Nanobody substitutions against a cytochrome b5 heme-binding domain-containing protein

The nanobody covers a largely aromatic surface of its target, a cytochrome b5 heme-binding domain-containing protein. Helices and loops contribute a tryptophan, tyrosines and phenylalanines, accompanied by polar and charged side chains. All structures and binding effects here, however plausible, are computed predictions rather than measurements.

Target sequence: MAGKFEPKVPVQLDPPKDDPISPEELAKANGENGGKCYVAIKGIVYDVTGNKAYQPGGAYHVFAGKDASRALGKTSTKPEDVSPEWRDLPEKEQSTLNDWITFFSKRYNVVGKVQGATNFE

Starting nanobody: EVQLVESGGGLVQPGRSLTLSCAASGFAFYYNIMTWYRQAPGKQRELVAFIDNFVPGYADSVKGRFTISRDNAKNSIYLQMNSLRPEDTALYYCAAQPAFTVPIEENVDYWGQGTQVTVSS

Predicted structure:
Amino acid sequence: MAGKFEPKVPVQLDPPKDDPISPEELAKANGENGGKCYVAIKGIVYDVTGNKAYQPGGAYHVFAGKDASRALGKTSTKPEDVSPEWRDLPEKEQSTLNDWITFFSKRYNVVGKVQGATNFE
Amino acid sequence: EVQLVESGGGLVQPGRSLTLSCAASGFAFYYNIMTWYRQAPGKQRELVAFIDNFVPGYADSVKGRFTISRDNAKNSIYLQMNSLRPEDTALYYCAAQPAFTVPIEENVDYWGQGTQVTVSS
């Protein structure tokens, strides 16, 4: 069944992985020097390497190699908003964050979970 | 069905202003980048401005003269065009593309029909 946020052109996705990804490995996956680019959301790690918008100079590079949960809920690219903490956000912003998670899950492979994260729920 | 309906085009003298509007329906408006493109006769279609819920952006040729804005309650975007020049004469298109993509024509999912702007003495 097609859901909200389904891409117009279907995207071939791998089965989601739940491998542990250390905070250090996440931070290294920041799209610099032609490398991998990951974004974590509620501790789930998405591979965005093929999307130039997350690479250096891209409008969303501020999220690269980081957990962007709070920023996505707030719909913000301010560096101070890029953090894993989302539970204190208003209900409307938490709903927006969940919508962004659905959006990402339809477009990017899940490559693991941030080791030691406590913001899944 | 997706619809993007542009309005507000017309014939104006150089130095004057015009406001374009685009009303959208049939897709998750909040989670898309909305854009204005233009095509002058005999030229390739070019990006004018884009806006998501994070940031706006502009082509160099219109910076300081044009302002894009977004009203999520009305599912609409606007282009305020000040200090119009004959070179701004073109068919102006509203377009939509997924959030977190580079604002290039290849990433556009939906196009409007266009509204003509003619700047002439």
């Amino acid at each position: 069944m097609a859901g909200k946020f389904e891409p117009k052109v279907p995207v071939q996705l791998d089965p989601p992985k739940d491998d542990p990804i250390s905070p250090e490995e996440l931070a290294k996956a920041n799209g610099e020097n032609g490398g991998k680019c990951y974004v974590a959301i509620k501790g789930i790690v998405y591979d965005v390497t093929g999307n130039k918008a997350y690479q250096p100079g891209g409008a969303y590079h501020v999220f690269a190699g980081k957990d962007a949960s709070r920023a996505l809920g707030k719909t913000s690219t301010k560096p101070e908003d890029v953090s894993p903490e989302w539970r204190d956000l208003p209900e409307k912003e938490q709903s927006t964050l969940n919508d962004w998670i659905t959006f990402f899950s339809k477009r990017y492979n899940v490559v693991g979970k941030v080791q030691g994260a406590t913001n899944f729920e | 069905e997706v619809q993007l309906v542009e309005s507000g085009g017309g014939l104006v003298q150089p130095g004057r202003s015009l406001t374009l509007s685009c009303a959208a329906s049939g897709f998750a408006f909040y989670y898309n980048i909305m854009t204005w493109y233009r095509q002058a006769p005999g030229k390739q279609r070019e990006l004018v401005a884009f806006i998501d819920n994070f940031v706006p952006g502009y082509a160099d040729s219109v910076k300081g003269r044009f302002t894009i804005s977004r009203d999520n309650a009305k599912n609409s975007i606007y282009l305020q065009m000040n200090s119009l020049r004959p070179e701004d004469t073109a068919l102006y298109y509203c377009a939509a593309q997924p959030a977190f993509t580079v604002p290039i024509e290849e990433n556009v999912d939906y196009w409007g029909q266009g509204t003509q702007v003619t700047v002439s003495s």

At the start, binder Phe100 in CDR3 sits among target Tyr54, Tyr60, Phe63, Leu72, Trp100, Phe103 and Phe104. Binder Phe54 in CDR2 shares part of this patch, while CDR1 reaches target Phe5, Thr75 and the helix carrying Trp100. Each variant is made from the template, the best design so far, and compared with it.

1. Changing alanine 99 to leucine in CDR3 gives a large predicted loss. The alanine's methyl group rests against target Trp100 and Phe103, whereas the leucine variant cannot be placed reliably on the target. There is probably too little room beside these rings for a branched side chain, and alanine stays.

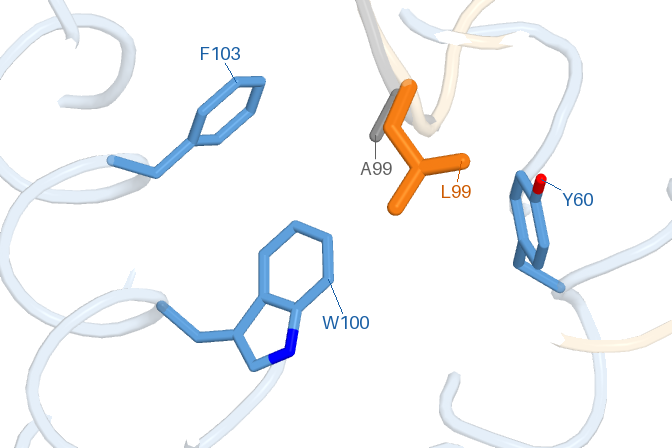
Alanine 99 to leucine, with the old side chain in gray, the new one in orange, and target Tyr60, Trp100 and Phe103 in blue. These views use one predicted model apiece and draw its polar contacts as dashes; the discussion ignores those that don't recur across predictions.

2. Tyrosine 30 to arginine in CDR1 leaves predicted affinity about the same. A hydrogen bond to target Thr75 gives way to hydrogen bonding and packing with target Thr96. One polar interaction seems to offset the other, and the template is unchanged.

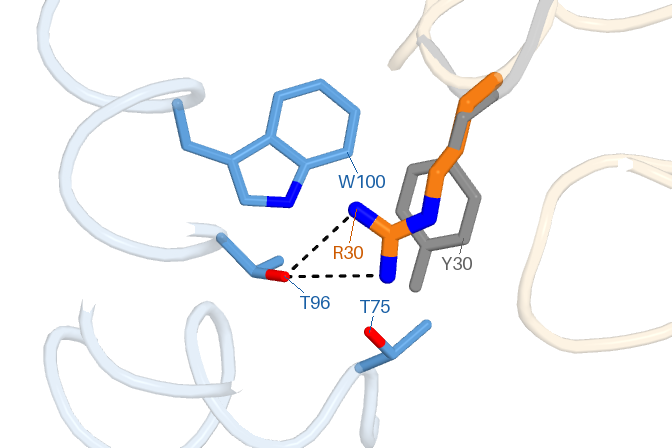
Tyrosine 30 to arginine, with target Thr75, Thr96 and Trp100.

3. The variant with aspartate 52 to asparagine in CDR2 is a poorer predicted binder. Both side chains hydrogen-bond to target Tyr60, so the contacts alone do not explain the difference. A charged carboxylate may accept that bond more strongly than a neutral amide.

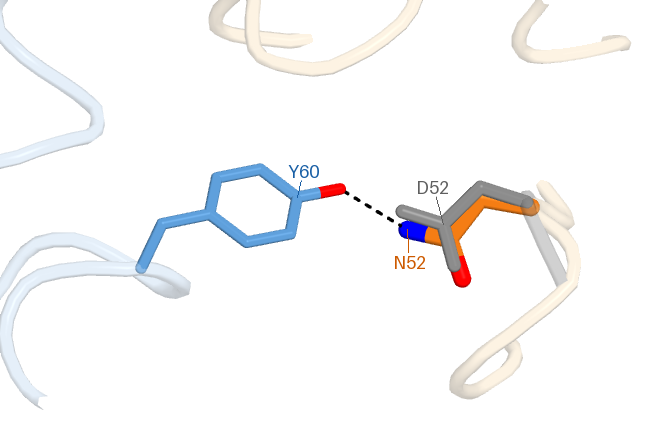
Aspartate 52 to asparagine, with target Tyr60.

4. Isoleucine 33 to valine in CDR1 makes little difference to predicted binding. Isoleucine only grazes target Tyr60, and the shorter valine has no lasting contact, so little appears to be at stake in that touch. The template keeps isoleucine.

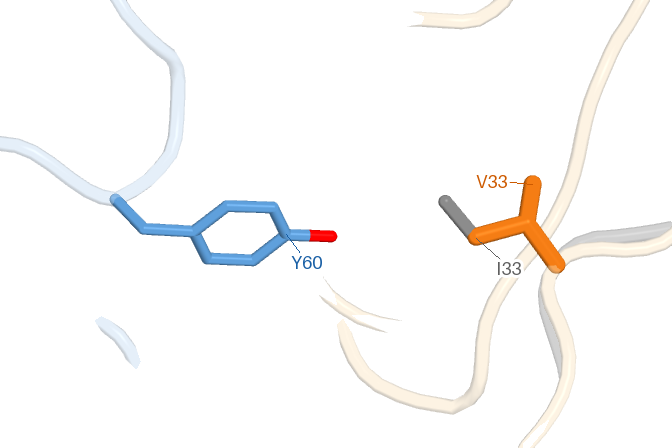
Isoleucine 33 to valine, with target Tyr60.

5. Together, phenylalanine 54 to asparagine in CDR2 and phenylalanine 100 to leucine in CDR3 are predicted to weaken binding greatly. In the template, both rings lie against target Tyr60, Phe63 and Trp100; without them, no dependable bound arrangement emerges. Lost aromatic packing is a likely cause, though this variant cannot apportion the damage.

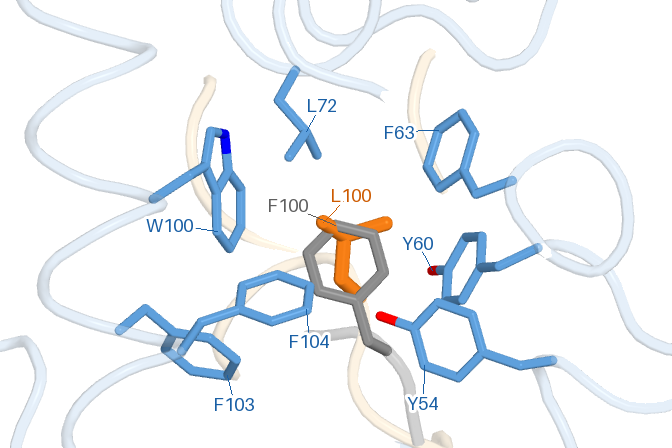
Phenylalanine 100 to leucine, with target residues including Tyr54, Tyr60, Trp100 and Phe104.

6. With aspartate 109 to asparagine in CDR3, predicted affinity is lower. The backbone hydrogen bond and packing with target Lys8 persist, while binder Phe100 loses contact with target Phe63. Removing a negative charge beside the lysine plausibly costs electrostatic attraction.

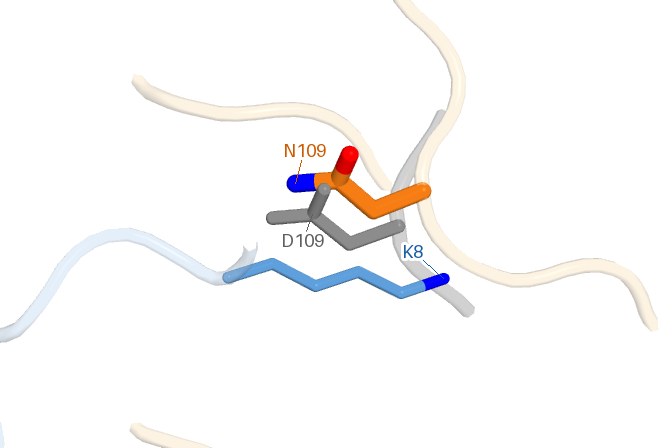
Aspartate 109 to asparagine, with target Lys8.

7. Aspartate 109 to methionine makes the nanobody less likely to bind, by the model. Methionine also lies against target Lys8 and keeps the hydrogen bond, which needs only the backbone. Two quite different neutral replacements now fall short, suggesting that the charge matters, and aspartate stays.

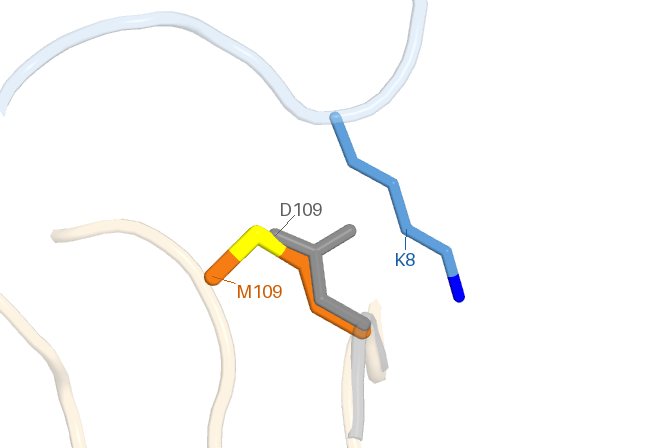
Aspartate 109 to methionine, with target Lys8.

8. Phenylalanine 54 to asparagine, on its own, yields a far poorer predicted binder. The ring spans target Tyr60, Phe63, Trp100 and the loop from Thr75 to Thr77, and the variant has no trustworthy placement. A small polar amide presumably cannot fill that space. This substitution suffices for a loss like that of variant 5, leaving the effect of leucine at binder position 100 unknown.

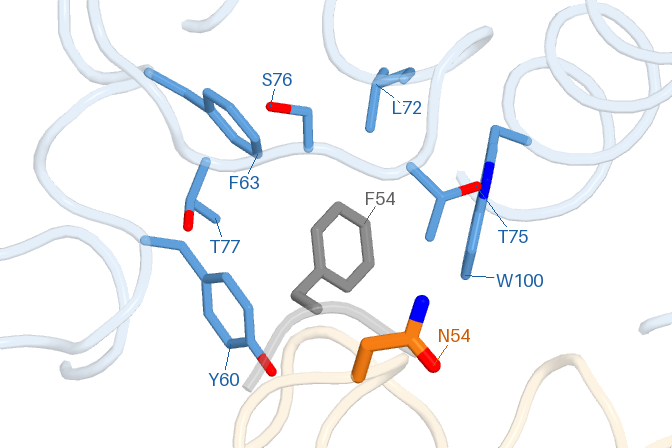
Phenylalanine 54 to asparagine, overlaid on the template's pose, with target residues including Tyr60, Phe63, Thr75 and Trp100.

9. Phenylalanine 100 to tyrosine brings a predicted loss. The new residue keeps the backbone hydrogen bond to target Asn51 and most of the packing, but loses target Phe103. New contacts from binder Tyr30 and Asn53 to target Thr75 do not compensate. The added hydroxyl may be awkward to bury in such hydrophobic surroundings.

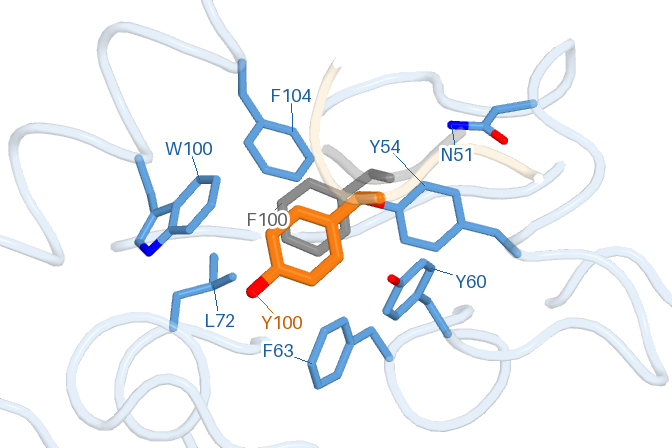
Phenylalanine 100 to tyrosine, with target residues including Asn51, Tyr54, Leu72 and Phe104.

10. Tyrosine 30 to phenylalanine is predicted to strengthen binding. Removing the hydroxyl gives up the hydrogen bond to target Thr75, and the ring settles against target Thr96 and Trp100. Nonpolar packing on this helix appears to be worth more than the bond it replaces. This variant becomes the template.

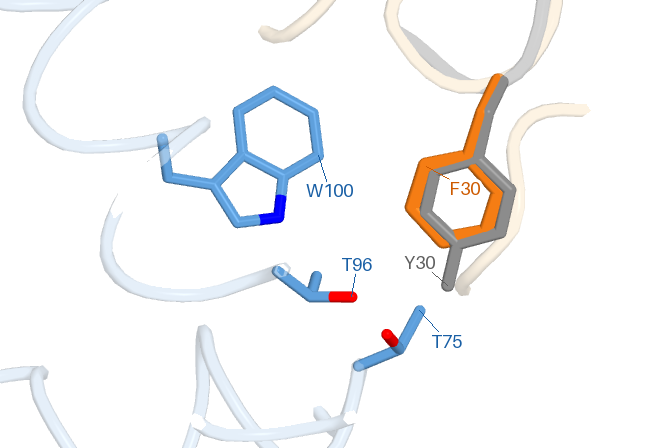
Tyrosine 30 to phenylalanine, with target Thr75, Thr96 and Trp100.

11. Combining phenylalanine 30 to leucine with tyrosine 31 to glutamate in CDR1 makes predicted affinity much lower. Binder Leu30 loses target Thr96 and only brushes Trp100. Binder Glu31 still meets target Phe5 and Phe103, but lacks the tyrosine's contact with Trp100 and hydrogen bond to Asp99. Binder Ala28 and Phe100 also lose target Lys4 and Phe63, respectively. Reduced packing and repulsion from target Asp99 could both contribute, but the substitutions are not separated here.

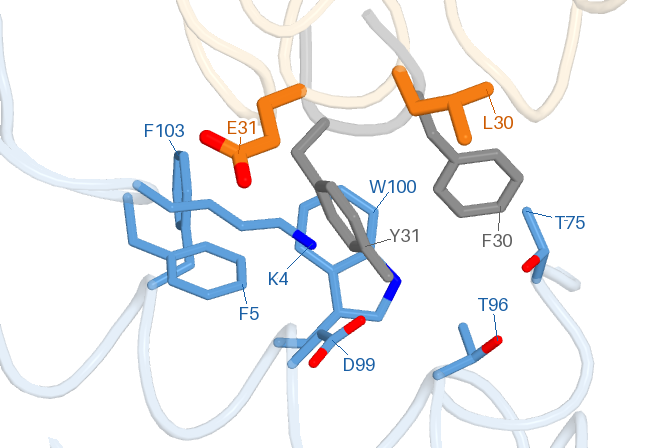
Phenylalanine 30 to leucine and tyrosine 31 to glutamate, with target residues including Phe5, Asp99, Trp100 and Phe103.

12. Tyrosine 31 to glycine produces a predicted gain. Glycine forfeits the hydrogen bond to target Asp99 and merely skims Phe5, Trp100 and Phe103. Elsewhere, binder Ala28 moves from target Lys4 to Phe5, binder Phe30 also gains Phe5, and binder Phe100 exchanges target Phe63 for Phe103. Removing the bulky ring, or freeing the backbone, may let these residues fit more closely. Gly31 joins Phe30 in the template.

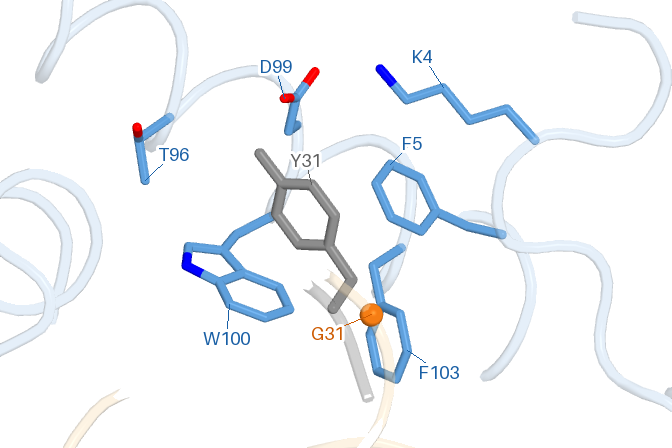
Tyrosine 31 to glycine, with target residues including Lys4, Phe5, Asp99 and Phe103.

13. Asparagine 32 to tyrosine in CDR1 is about neutral for predicted binding. Neither residue makes a persistent contact with the target, which probably explains why the extra ring adds nothing. Asparagine stays.

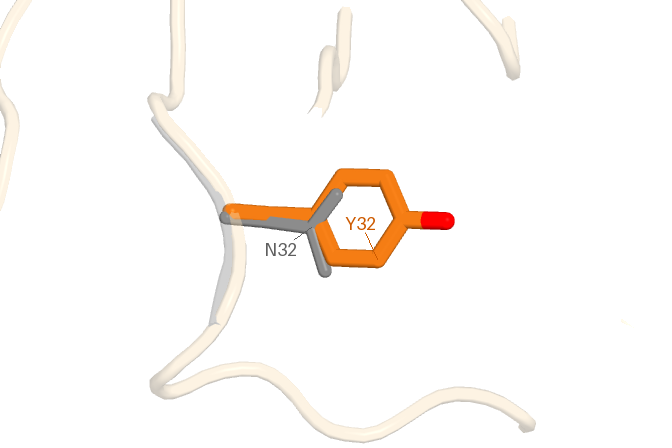
Asparagine 32 to tyrosine, with no target residue near enough to draw.

14. With phenylalanine 30 to leucine alone, the nanobody is less likely to bind, by the model. Leucine retains target Phe5 and Trp100 and trades Thr96 for Asp99. A flat ring probably fits these aromatic neighbours better than a branched chain does. Because the template now carries Gly31, this does not establish leucine's share of the loss in variant 11.

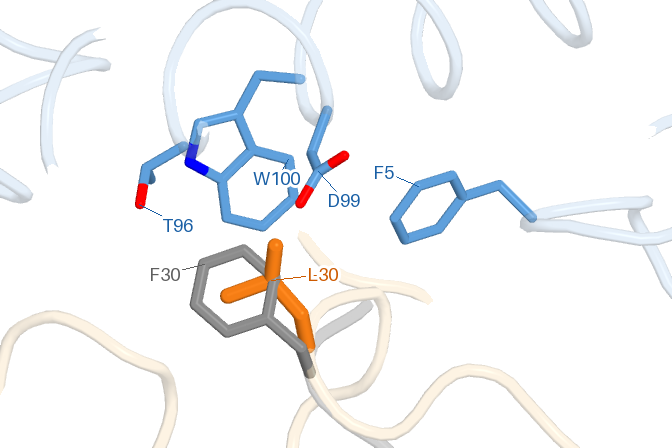
Phenylalanine 30 to leucine, with target Phe5, Thr96, Asp99 and Trp100.

15. Aspartate 52 to leucine is predicted to weaken binding sharply. Leucine's side chain cannot hydrogen-bond to target Tyr60, and the model settles on no reliable complex. Alongside the milder loss with asparagine, this suggests that the site needs a polar partner and prefers a charged one.

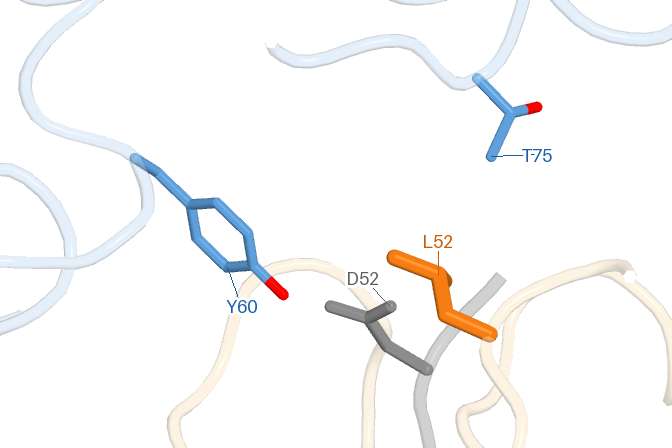
Aspartate 52 to leucine, with target Tyr60 and Thr75.

16. The variant pairing isoleucine 33 to methionine in CDR1 with proline 56 to lysine in CDR2 is a better predicted binder. Isoleucine's faint touch on target Tyr60 disappears, and neither the proline nor either new residue engages the target consistently. Binder Phe54 gains packing on target Leu72 and Trp100 relative to the template, while binder Phe30 loses target Thr96. The benefit may come indirectly through loop shape, and neither substitution can be credited alone. Both are kept.

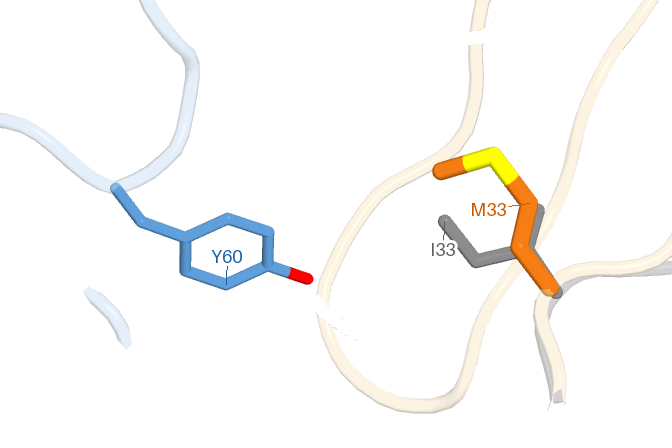
Isoleucine 33 to methionine, with target Tyr60.

Variant 16 is the best design overall, carrying Phe30, Gly31, Met33 and Lys56. It is a far better predicted binder than the starting nanobody, and its interface is modelled with confidence.

Final nanobody: EVQLVESGGGLVQPGRSLTLSCAASGFAFFGNMMTWYRQAPGKQRELVAFIDNFVKGYADSVKGRFTISRDNAKNSIYLQMNSLRPEDTALYYCAAQPAFTVPIEENVDYWGQGTQVTVSS

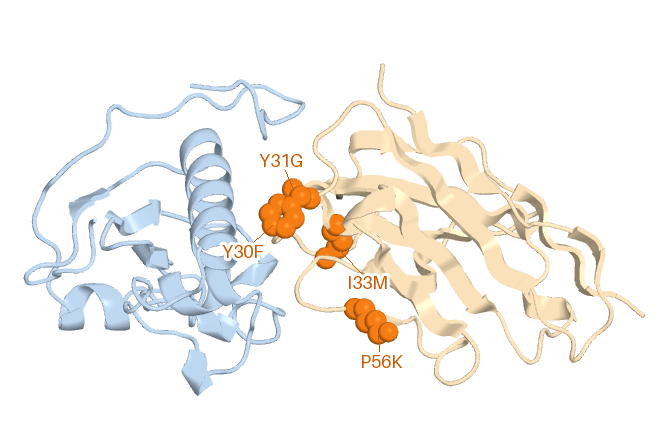
The whole final complex, with the target in pale blue, the binder in pale orange and the side chains that differ from the start as orange spheres.

The predictions favor phenylalanines at binder positions 54 and 100, covering the hydrophobic patch around target Tyr60, Leu72 and Trp100, with a small alanine at position 99. Around this core, they favor binder Asp52 as a hydrogen-bond partner for target Tyr60, and binder Asp109 beside target Lys8. In CDR1, they prefer Phe30 against target Phe5 and Trp100, with glycine following it. Binder Met33 and Lys56 help as a pair, apparently without direct contact.

On the binder, the predictions argue against extra bulk at position 99, a small polar residue at 54, a ring hydroxyl at 100, neutral replacements at 52 or 109, and leucine at 30, alone or with glutamate at 31.